Side-chain replacements in a minibinder against a DUF4259 domain-containing protein

The target is a DUF4259 domain-containing protein from Sphingomonadales, and the sequence used here may be a single domain of it.

Target sequence: MADIWIQGSFAFRCTAAECALIEEVANAGYALANDDAPDPPSAALLAAFPPDDANARWSGFREAFNDPEFPTIGADFIAETCPDDPSARIVCFASMDDFDAAAIAVVIQRCCPETLAKGPIGFEWAMTCSKPRIGEFGGGWCAIFADRIEIDATNEALSRALAGDGN

The site spans strands, loops and a helical stretch, with many acidic side chains set among hydrophobic patches. The binder is an 83-residue minibinder that meets it with two helices and an N-terminal loop.

Starting binder sequence: FSELELARFHVKQKLLMVIVLLQRLIKLIARLEEVRNDDDGDEEEEEEIKEKIKRFFAALIKAIKKFFRAIKMLREAEEEERQ

This is the structural model for those sequences.
């Protein structure tokens, strides 16, 4: 049986408050996936993920993920302090098997507005297969802006190039 | 971020995923039994729960595989540290 892996690793600098919000998102995702009664969402989380219905305060959060029943980031999240600036953090998202670019991008965009106001955040990922299967190799990139997320993948770029509509 | 630190964190996160999926699956199975034993049980709800159980069971099997792969990666990182 062939294994297909989505792999990526990247880091960026953000504020301590933005890092704390990402941590809250990750913790809430696990609690909601377990169908536990999670801690009440912070004001910052509700501002980042506004509910669709005032009576369903997690509705906006759940809807931001591909699987609302399992609203987890789909990557390891690690944070370190910055010695040169106590108000800053270095955060890393990484996975060797289930790197979820779309979920990571949404979380960063919603949680890191101050950092994105200074400039975009970008990353790449790879798709690999344990056997030489046709169509199971590739990768892509993502660029996160304050007002949009751009994602492209090698299969889409190749398709455009072969079709002759790449500008 | 060292390779050994990342490998240790990776194992921890994969274990947490297994635990969460297992706990959710247990809750879904218990809910299914409640719906089946209720004389006024809702057939639509029973089918929704069955589909969720299938989905989360498949996810659990994948998570267990990823956890053991994470253990292998950790042991490889520890061996490299000794060299």
């Amino acid at each position: 049986m062939a294994d297909i892996w989505i792999q990526g690793s990247f880091a960026f600098r953000c504020t301590a408050a933005e890092c704390a919000l990402i941590e809250e998102v990750a913790n809430a995702g696990y609690a909601l996936a377990n169908d536990d009664a999670p801690d009440p969402p912070s004001a910052a989380l509700l501002a980042a993920f506004p509910p669709d219905d005032a009576n369903a305060r997690w509705s906006g959060f759940r809807e931001a993920f591909n699987d609302p029943e399992f609203p987890t980031i789909g990557a390891d999240f690690i944070a370190e302090t910055c010695p040169d600036d106590p108000s800053a953090r270095i955060v890393c998202f990484a996975s060797m098997d289930d790197f979820d670019a779309a979920a990571i991008a949404v979380v960063i965009q919603r949680c890191c507005p101050e950092t994105l106001a200074k400039g975009p955040i970008g990353f790449e990922w790879a798709m690999t297969c344990s056997k030489p299967r046709i169509g199971e190799f590739g990768g892509g990139w993502c660029a996160i802006f304050a007002d949009r997320i751009e994602i492209d993948a090698t299969n889409e770029a190749l398709s455009r190039a072969l079709a002759g509509d790449g500008n | 971020f060292s390779e050994l630190e990342l490998a240790r964190f990776h194992v921890k996160q994969k274990l947490l995923m297994v635990i969460v999926l297992l706990q959710r699956l247990i809750k879904l199975i218990a809910r299914l039994e409640e719906v089946r034993n209720d004389d006024d049980g809702d057939e639509e709800e029973e089918e929704e729960i069955k589909e969720k159980i299938k989905r989360f069971f498949a996810a659990l099997i994948k998570a267990i595989k990823k956890f053991f792969r994470a253990i292998k990666m950790l042991r490889e990182a520890e061996e490299e540290e000794r060299q």

The start of the binder's first helix lies against target Asp76, Ile78 and Glu80, and its later turns reach target Tyr30, Asn34 and Phe70. The second helix meets the target around Asp67 and Asp97. All structures and binding outcomes here are computed predictions, and none comes from an assay. Each mutant is made from the running best, initially the starting design, and compared with it.

The first mutant changes binder Phe9 to Ala in the first helix, removing a ring that rests on target Asp76, Phe77 and Ile78. It ranks higher and becomes the running best. Ala9 keeps only the Ile78 contact, while binder His10 gains contact with target Met96 and binder Lys66 with target Asp98. A smaller side chain may let the helix settle more comfortably against the strand.

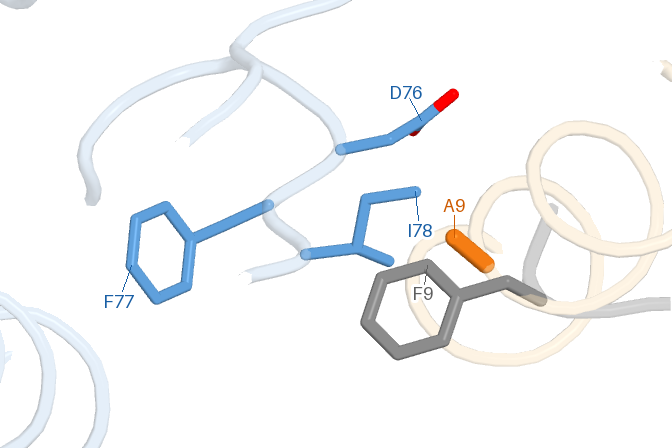
Binder Phe9 to Ala beside target Asp76, Phe77 and Ile78, with the old side chain gray, the new one orange and target residues blue. Only one of the repeated predictions is pictured each time, with dashes for its possible hydrogen bonds; the text counts only contacts that most of the models share.

Binder Lys14, in the same helix, forms salt bridges with target Asp97 and Asp98. Changing Lys14 to Phe is predicted to be strongly deleterious. No reliable bound arrangement emerges, plausibly because a bulky nonpolar ring suits this acidic loop poorly.

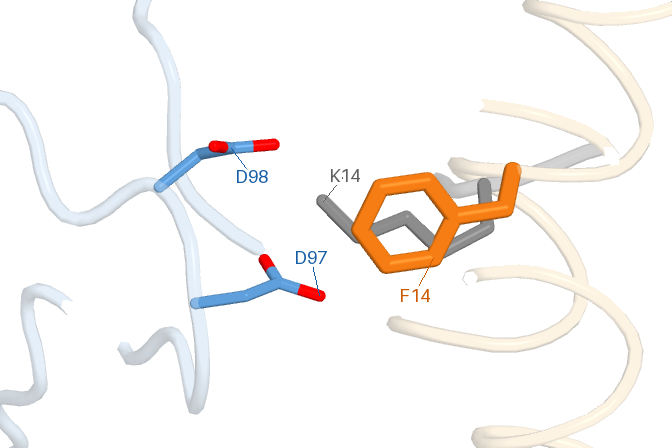
Binder Lys14 to Phe, laid onto the earlier design's pose, near target Asp97 and Asp98.

The neighboring binder His10 hydrogen-bonds to target Asp76 and touches Met96. With His10 to Val, the design ranks far lower. Valine still touches Asp76 but loses the hydrogen bond and the Met96 contact. A short, nonpolar, beta-branched residue may suit neither the acidic surroundings nor the helix.

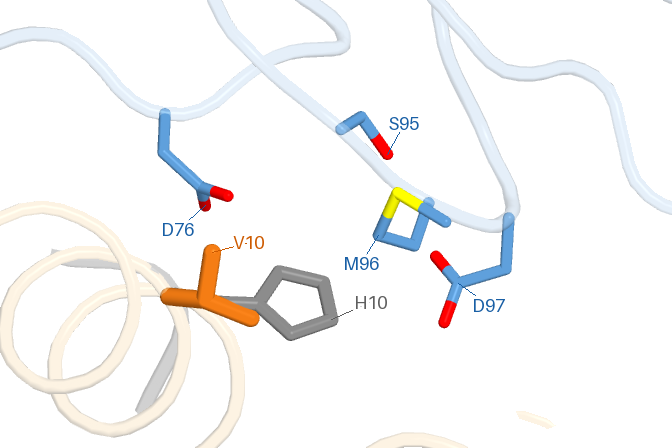
Binder His10 to Val among target Asp76, Ser95, Met96 and Asp97.

One mutant combines binder Leu6 to Ala with Lys66 to Arg. Leu6 sits against target Ile78, while Lys66, in the second helix, contacts target Trp5 and Asp97 and pairs with Asp98. The combination is predicted to be neutral and is not kept. Ala6 only grazes Ile78, and Arg66 retains the salt bridge while hydrogen-bonding to the backbone of target Ile4. Both replacements could be harmless, or their effects could cancel.

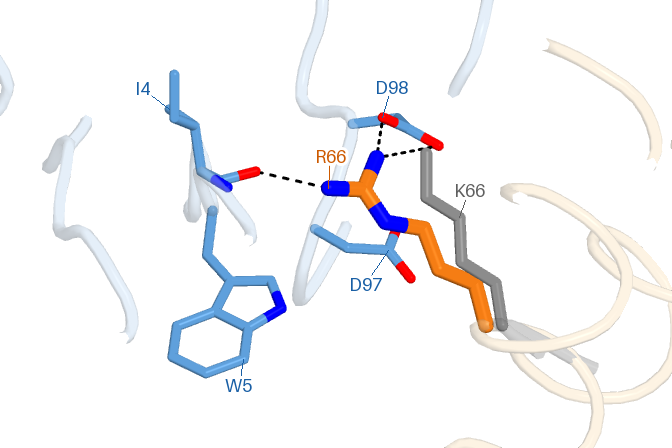
Binder Lys66 to Arg with target Ile4, Trp5, Asp97 and Asp98.

Binder Glu5 to Lys and His10 to Lys together alter an acid close to target Glu80 and the histidine that contacts target Asp76 and Met96. This mutant is expected to be a much weaker binder. It cannot be placed on the target with confidence, so there are no contacts to explain the loss, and neither replacement can be blamed alone.

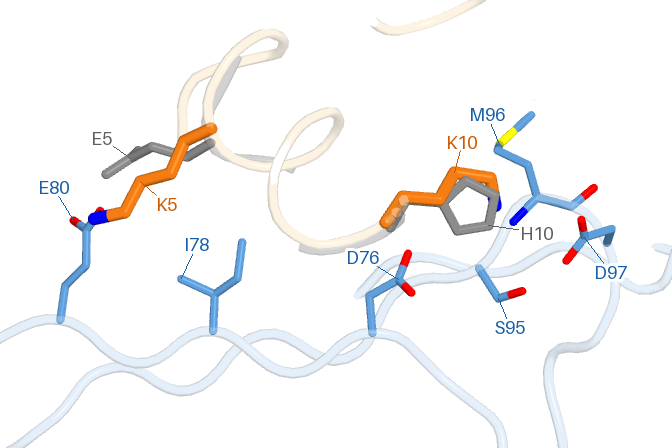
Binder His10 to Lys and Glu5 to Lys near target Asp76, Ile78, Glu80 and Met96.

Farther along the first helix, binder Arg24 pairs with target Glu69, touches Asp35 and hydrogen-bonds to the Ala33 backbone. Arg24 to Leu leaves the ranking about the same, and arginine stays. Leu24 makes a backbone hydrogen bond with target Asn34, while binder Val20 loses contact with target Ala33 and Asn34. The salt bridge appears dispensable.

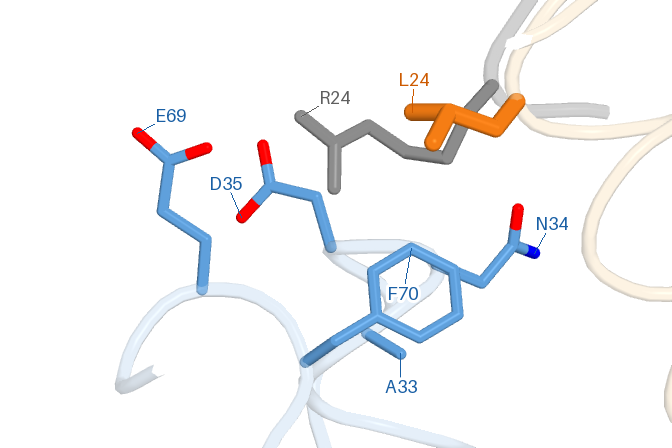
Binder Arg24 to Leu beside target Ala33, Asn34, Asp35 and Glu69.

Binder Leu6 to Val shortens the side chain lying on target Ile78. The mutant underperforms in silico. Valine still reaches Ile78, but binder Gln13 loses contact with target Asp76. Since alanine is tolerated here alongside Arg66, valine's branching, which helices disfavor, is a likelier cause than its size.

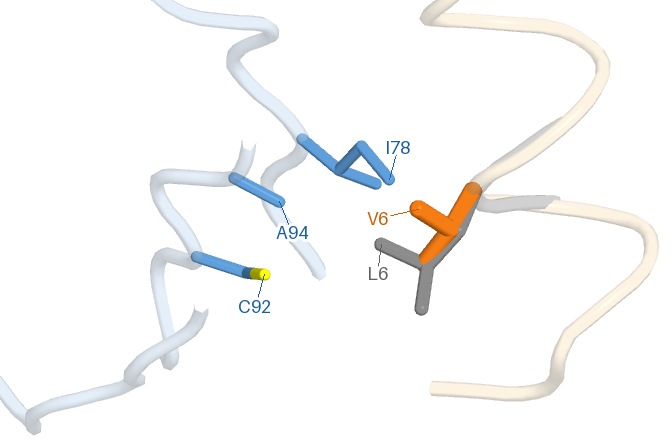
Binder Leu6 to Val with target Ile78, Cys92 and Ala94.

Binder Glu5 to Ala with Leu6 to Phe removes the acid near target Glu80 and enlarges the residue on Ile78. The predicted effect is negative. Ala5 hardly reaches Ile78, whereas Phe6 spreads over target Ile78, Cys92 and Ala94. Elsewhere the binder loses contacts with target Val91, Met96 and Trp5. The ring may shift the binder, although the two replacements cannot be separated.

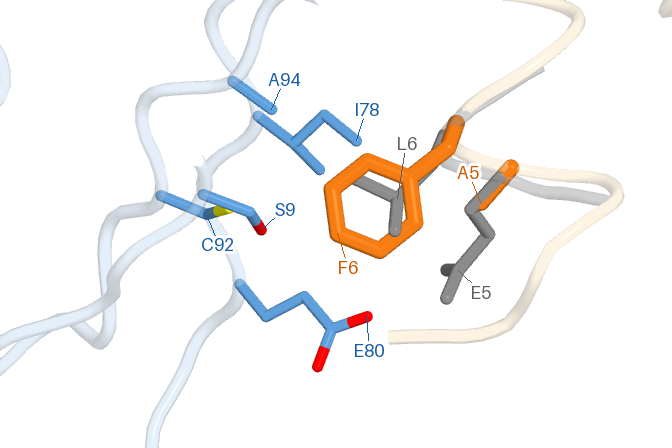
Binder Leu6 to Phe and Glu5 to Ala near target Ile78, Glu80, Cys92 and Ala94.

In the N-terminal loop, binder Phe1 covers target Ile78 through Glu80 and Ile90 through Cys92. Phe1 to Leu is predicted to be neutral and is not carried forward. Leucine retains Ile78, Glu80 and Cys92, suggesting that a smaller hydrophobic group covers enough of this patch.

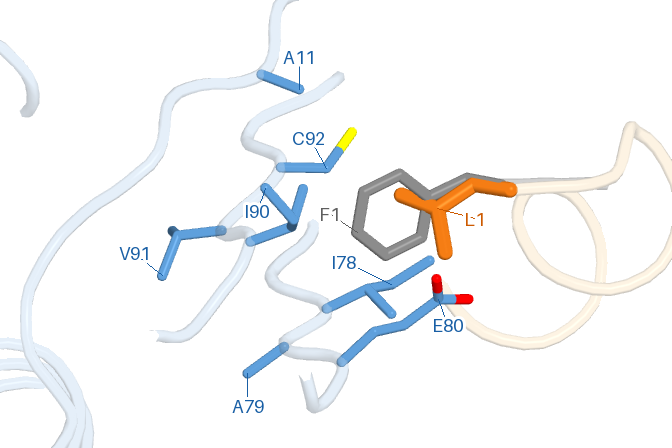
Binder Phe1 to Leu against target Ile78, Ala79, Glu80, Ile90, Val91 and Cys92.

Binder Ala9 to Gly takes away the methyl group touching target Ile78. The design ranks lower. Glycine merely brushes target Asp76, and its flexibility probably destabilizes the helix, so the benefit of shrinking this position seems to stop at alanine.

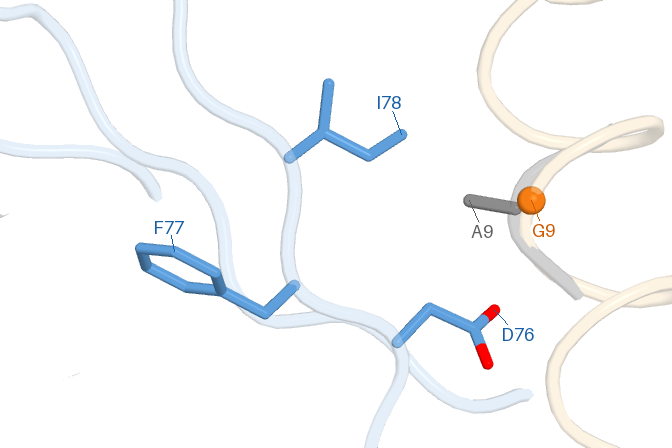
Binder Ala9 to Gly beside target Asp76, Phe77 and Ile78.

Binder Ala59, in the second helix, has no consistent contact with the target. The Ala59 to Tyr mutant outperforms the running best in silico and takes its place. Tyrosine hydrogen-bonds to target Asp67 and lies against Phe70, and binder His10 gains a hydrogen bond to target Asp97. A ring tipped with a hydroxyl seems well matched to an aromatic patch bordered by an acid.

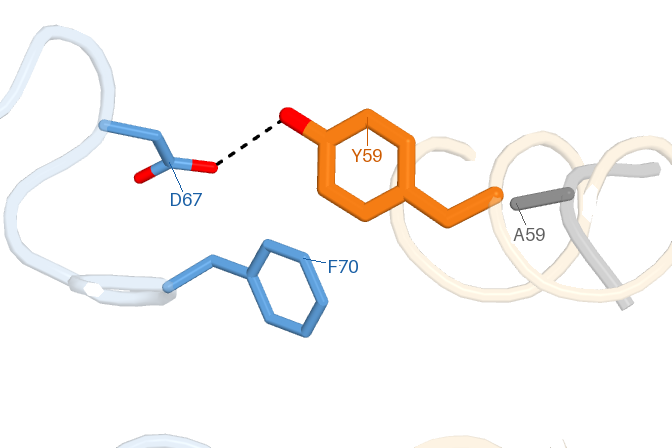
Binder Ala59 to Tyr with target Asp67 and Phe70.

On the design carrying Ala9 and Tyr59, binder Gln13 to Arg and Leu16 to Arg come together in the first helix. Gln13 touches target Ala75 and Asp76, and Leu16 rests on target Tyr30. The mutant is expected to be a much stronger binder and becomes the running best. Arg13 forms salt bridges with target Asp76 and Asp98 and hydrogen-bonds to Ser95 and the Ala75 backbone. Arg16 keeps the Tyr30 contact and hydrogen-bonds to target Asn27. Long, positive side chains likely complement this acidic, polar surface, even though binder Lys52 and Lys66 lose salt bridges. The gain belongs to the pair, since neither is tested alone.

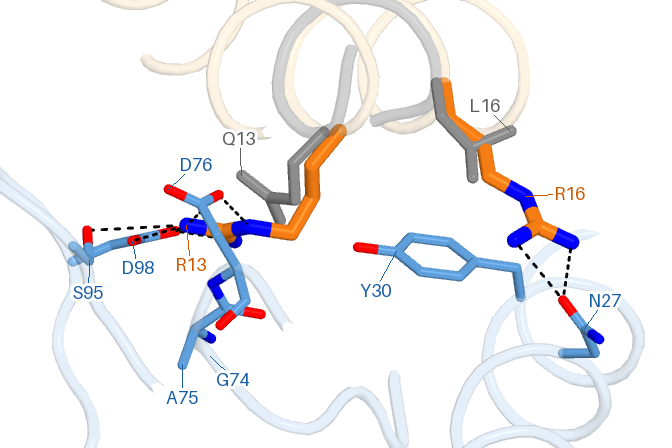
Binder Gln13 to Arg and Leu16 to Arg among target Asn27, Tyr30, Ala75, Asp76, Ser95 and Asp98.

Binder His10 now hydrogen-bonds to target Asp76 and Asp97. With His10 to Arg, the ranking is essentially unchanged, and histidine is retained. Arginine touches Asp76 without either hydrogen bond, and binder Arg13 loses its bond to target Ser95. The histidine's bonds thus seem unnecessary in this background, and polarity or helix compatibility may better explain valine's result.

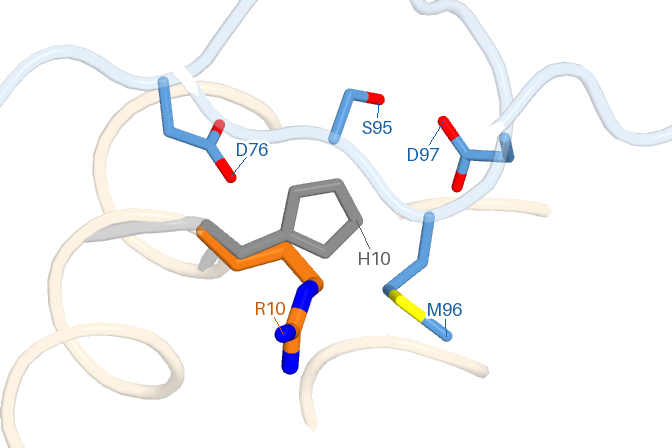
Binder His10 to Arg near target Asp76, Ser95, Met96 and Asp97.

Binder Ala9 to Tyr puts a ring where alanine now only skims target Asp76 and Ile78. The replacement is predicted to be deleterious. Tyrosine does lie against Ile78, but as with the original phenylalanine, its bulk may hinder the seating of the helix.

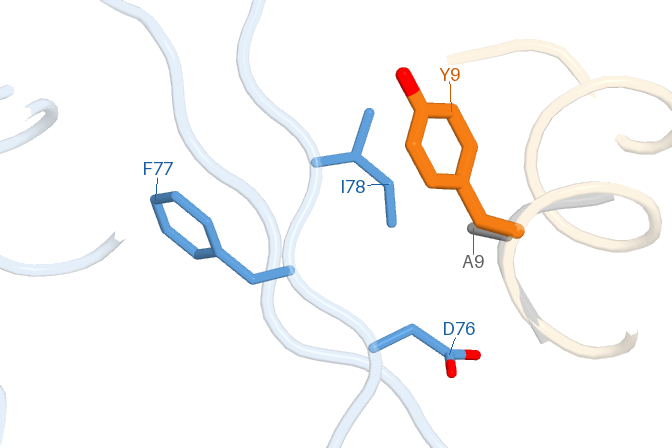
Binder Ala9 to Tyr beside target Asp76, Phe77 and Ile78.

Binder Lys14 to Arg changes the shape of the positive group paired with target Asp97 and Asp98. This mutant ranks lower. Arginine preserves the salt bridges and adds packing against Asp98, so the contacts do not explain the drop.

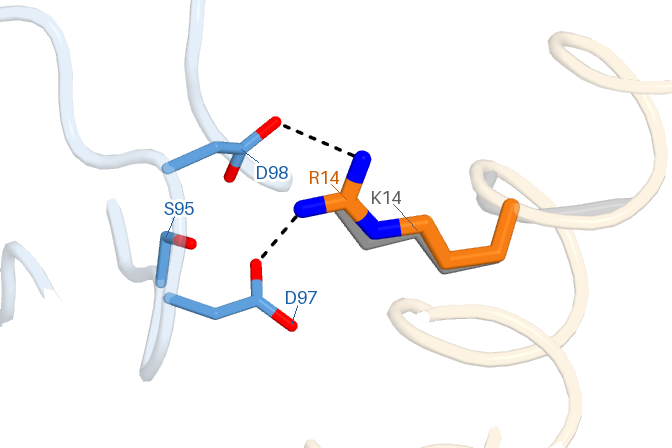
Binder Lys14 to Arg with target Ser95, Asp97 and Asp98.

In the second helix, binder Arg69 leans on target Trp5. Arg69 to Glu has no clear predicted effect and is not kept. The glutamate sits near the like-charged target Asp3, while binder Lys66 gains a salt bridge to that aspartate, perhaps compensating.

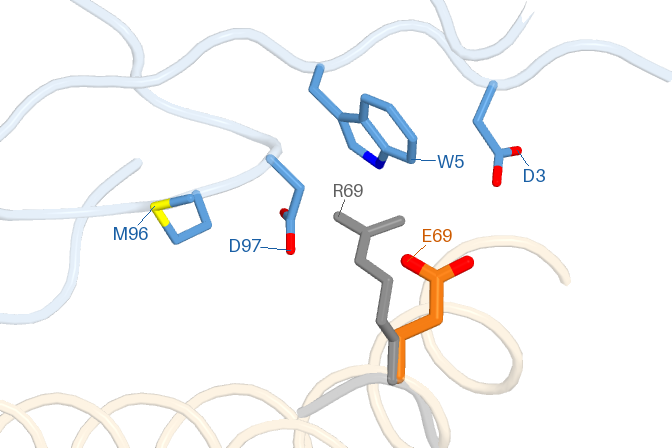
Binder Arg69 to Glu near target Asp3, Trp5, Met96 and Asp97.

Binder Lys14 to Glu reverses the charge facing target Asp97 and Asp98. The mutant underperforms in silico. Acid now faces acid, and binder Arg13 loses its hydrogen bond to target Ser95. Repulsion is a likely contributor, though the arginine result suggests that fit matters here as well as charge.

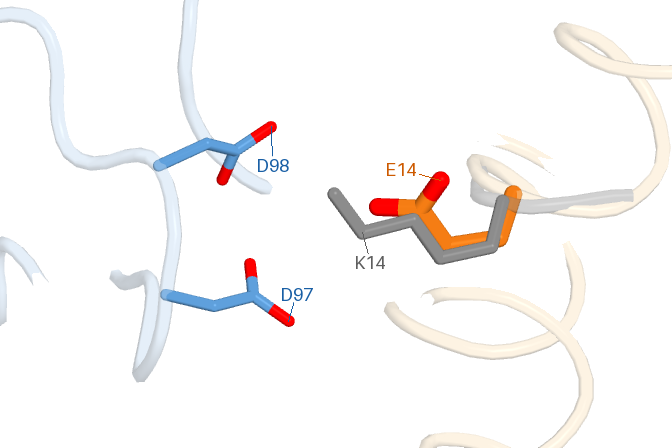
Binder Lys14 to Glu beside target Asp97 and Asp98.

Binder Glu5 to Gln is combined with Met73 to Tyr, changing the acid near target Glu80 and a second-helix residue on target Met96. The pair is predicted to be neutral and is not adopted. Gln5 hydrogen-bonds to Glu80, and Tyr73 keeps the Met96 contact. Relieving the apparent repulsion brings no net gain, at least in this combination.

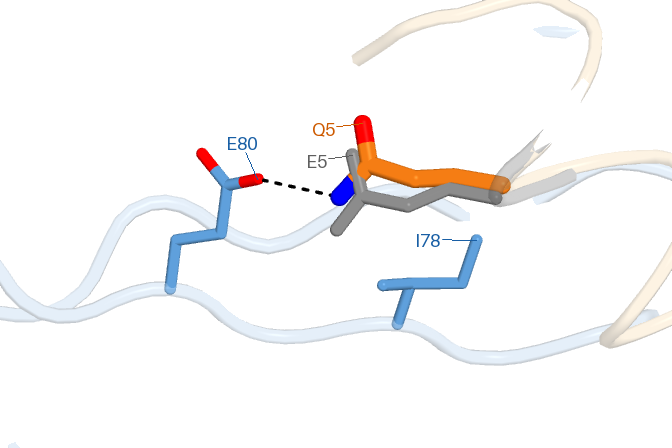
Binder Glu5 to Gln with target Ile78 and Glu80.

The best design overall carries Phe9 to Ala, Gln13 to Arg, Leu16 to Arg and Ala59 to Tyr. It ranks far higher than the starting design, and its interface is predicted with confidence.

Final binder sequence: FSELELARAHVKRKLRMVIVLLQRLIKLIARLEEVRNDDDGDEEEEEEIKEKIKRFFAYLIKAIKKFFRAIKMLREAEEEERQ

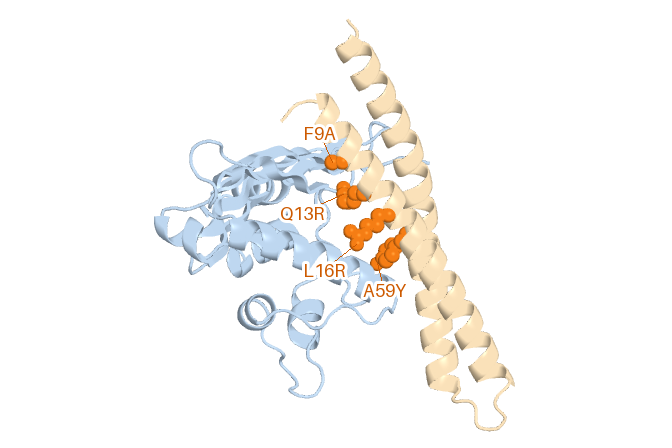
The whole final complex, with the target pale blue, the binder pale orange and the side chains that differ from the start as orange spheres.

The predictions favor a binder whose first helix presents polar and positive side chains to target Asp76, Asp97 and Asp98. On the binder, that means lysine at position 14, histidine or arginine at 10, and arginine at 13 together with the arginine at 16 that reaches target Asn27 and Tyr30. They also favor tyrosine at binder position 59, against target Asp67 and Phe70. Near target Ile78, they support alanine at binder position 9, leucine at 6, and phenylalanine or leucine at 1. Binder positions 24 and 69 tolerate the replacements tried. The binder choices to avoid, by these predictions, are glycine or an aromatic ring at 9, valine at 6 or 10, and phenylalanine, glutamate or even arginine at 14, along with the combinations of Lys5 with Lys10 and Ala5 with Phe6.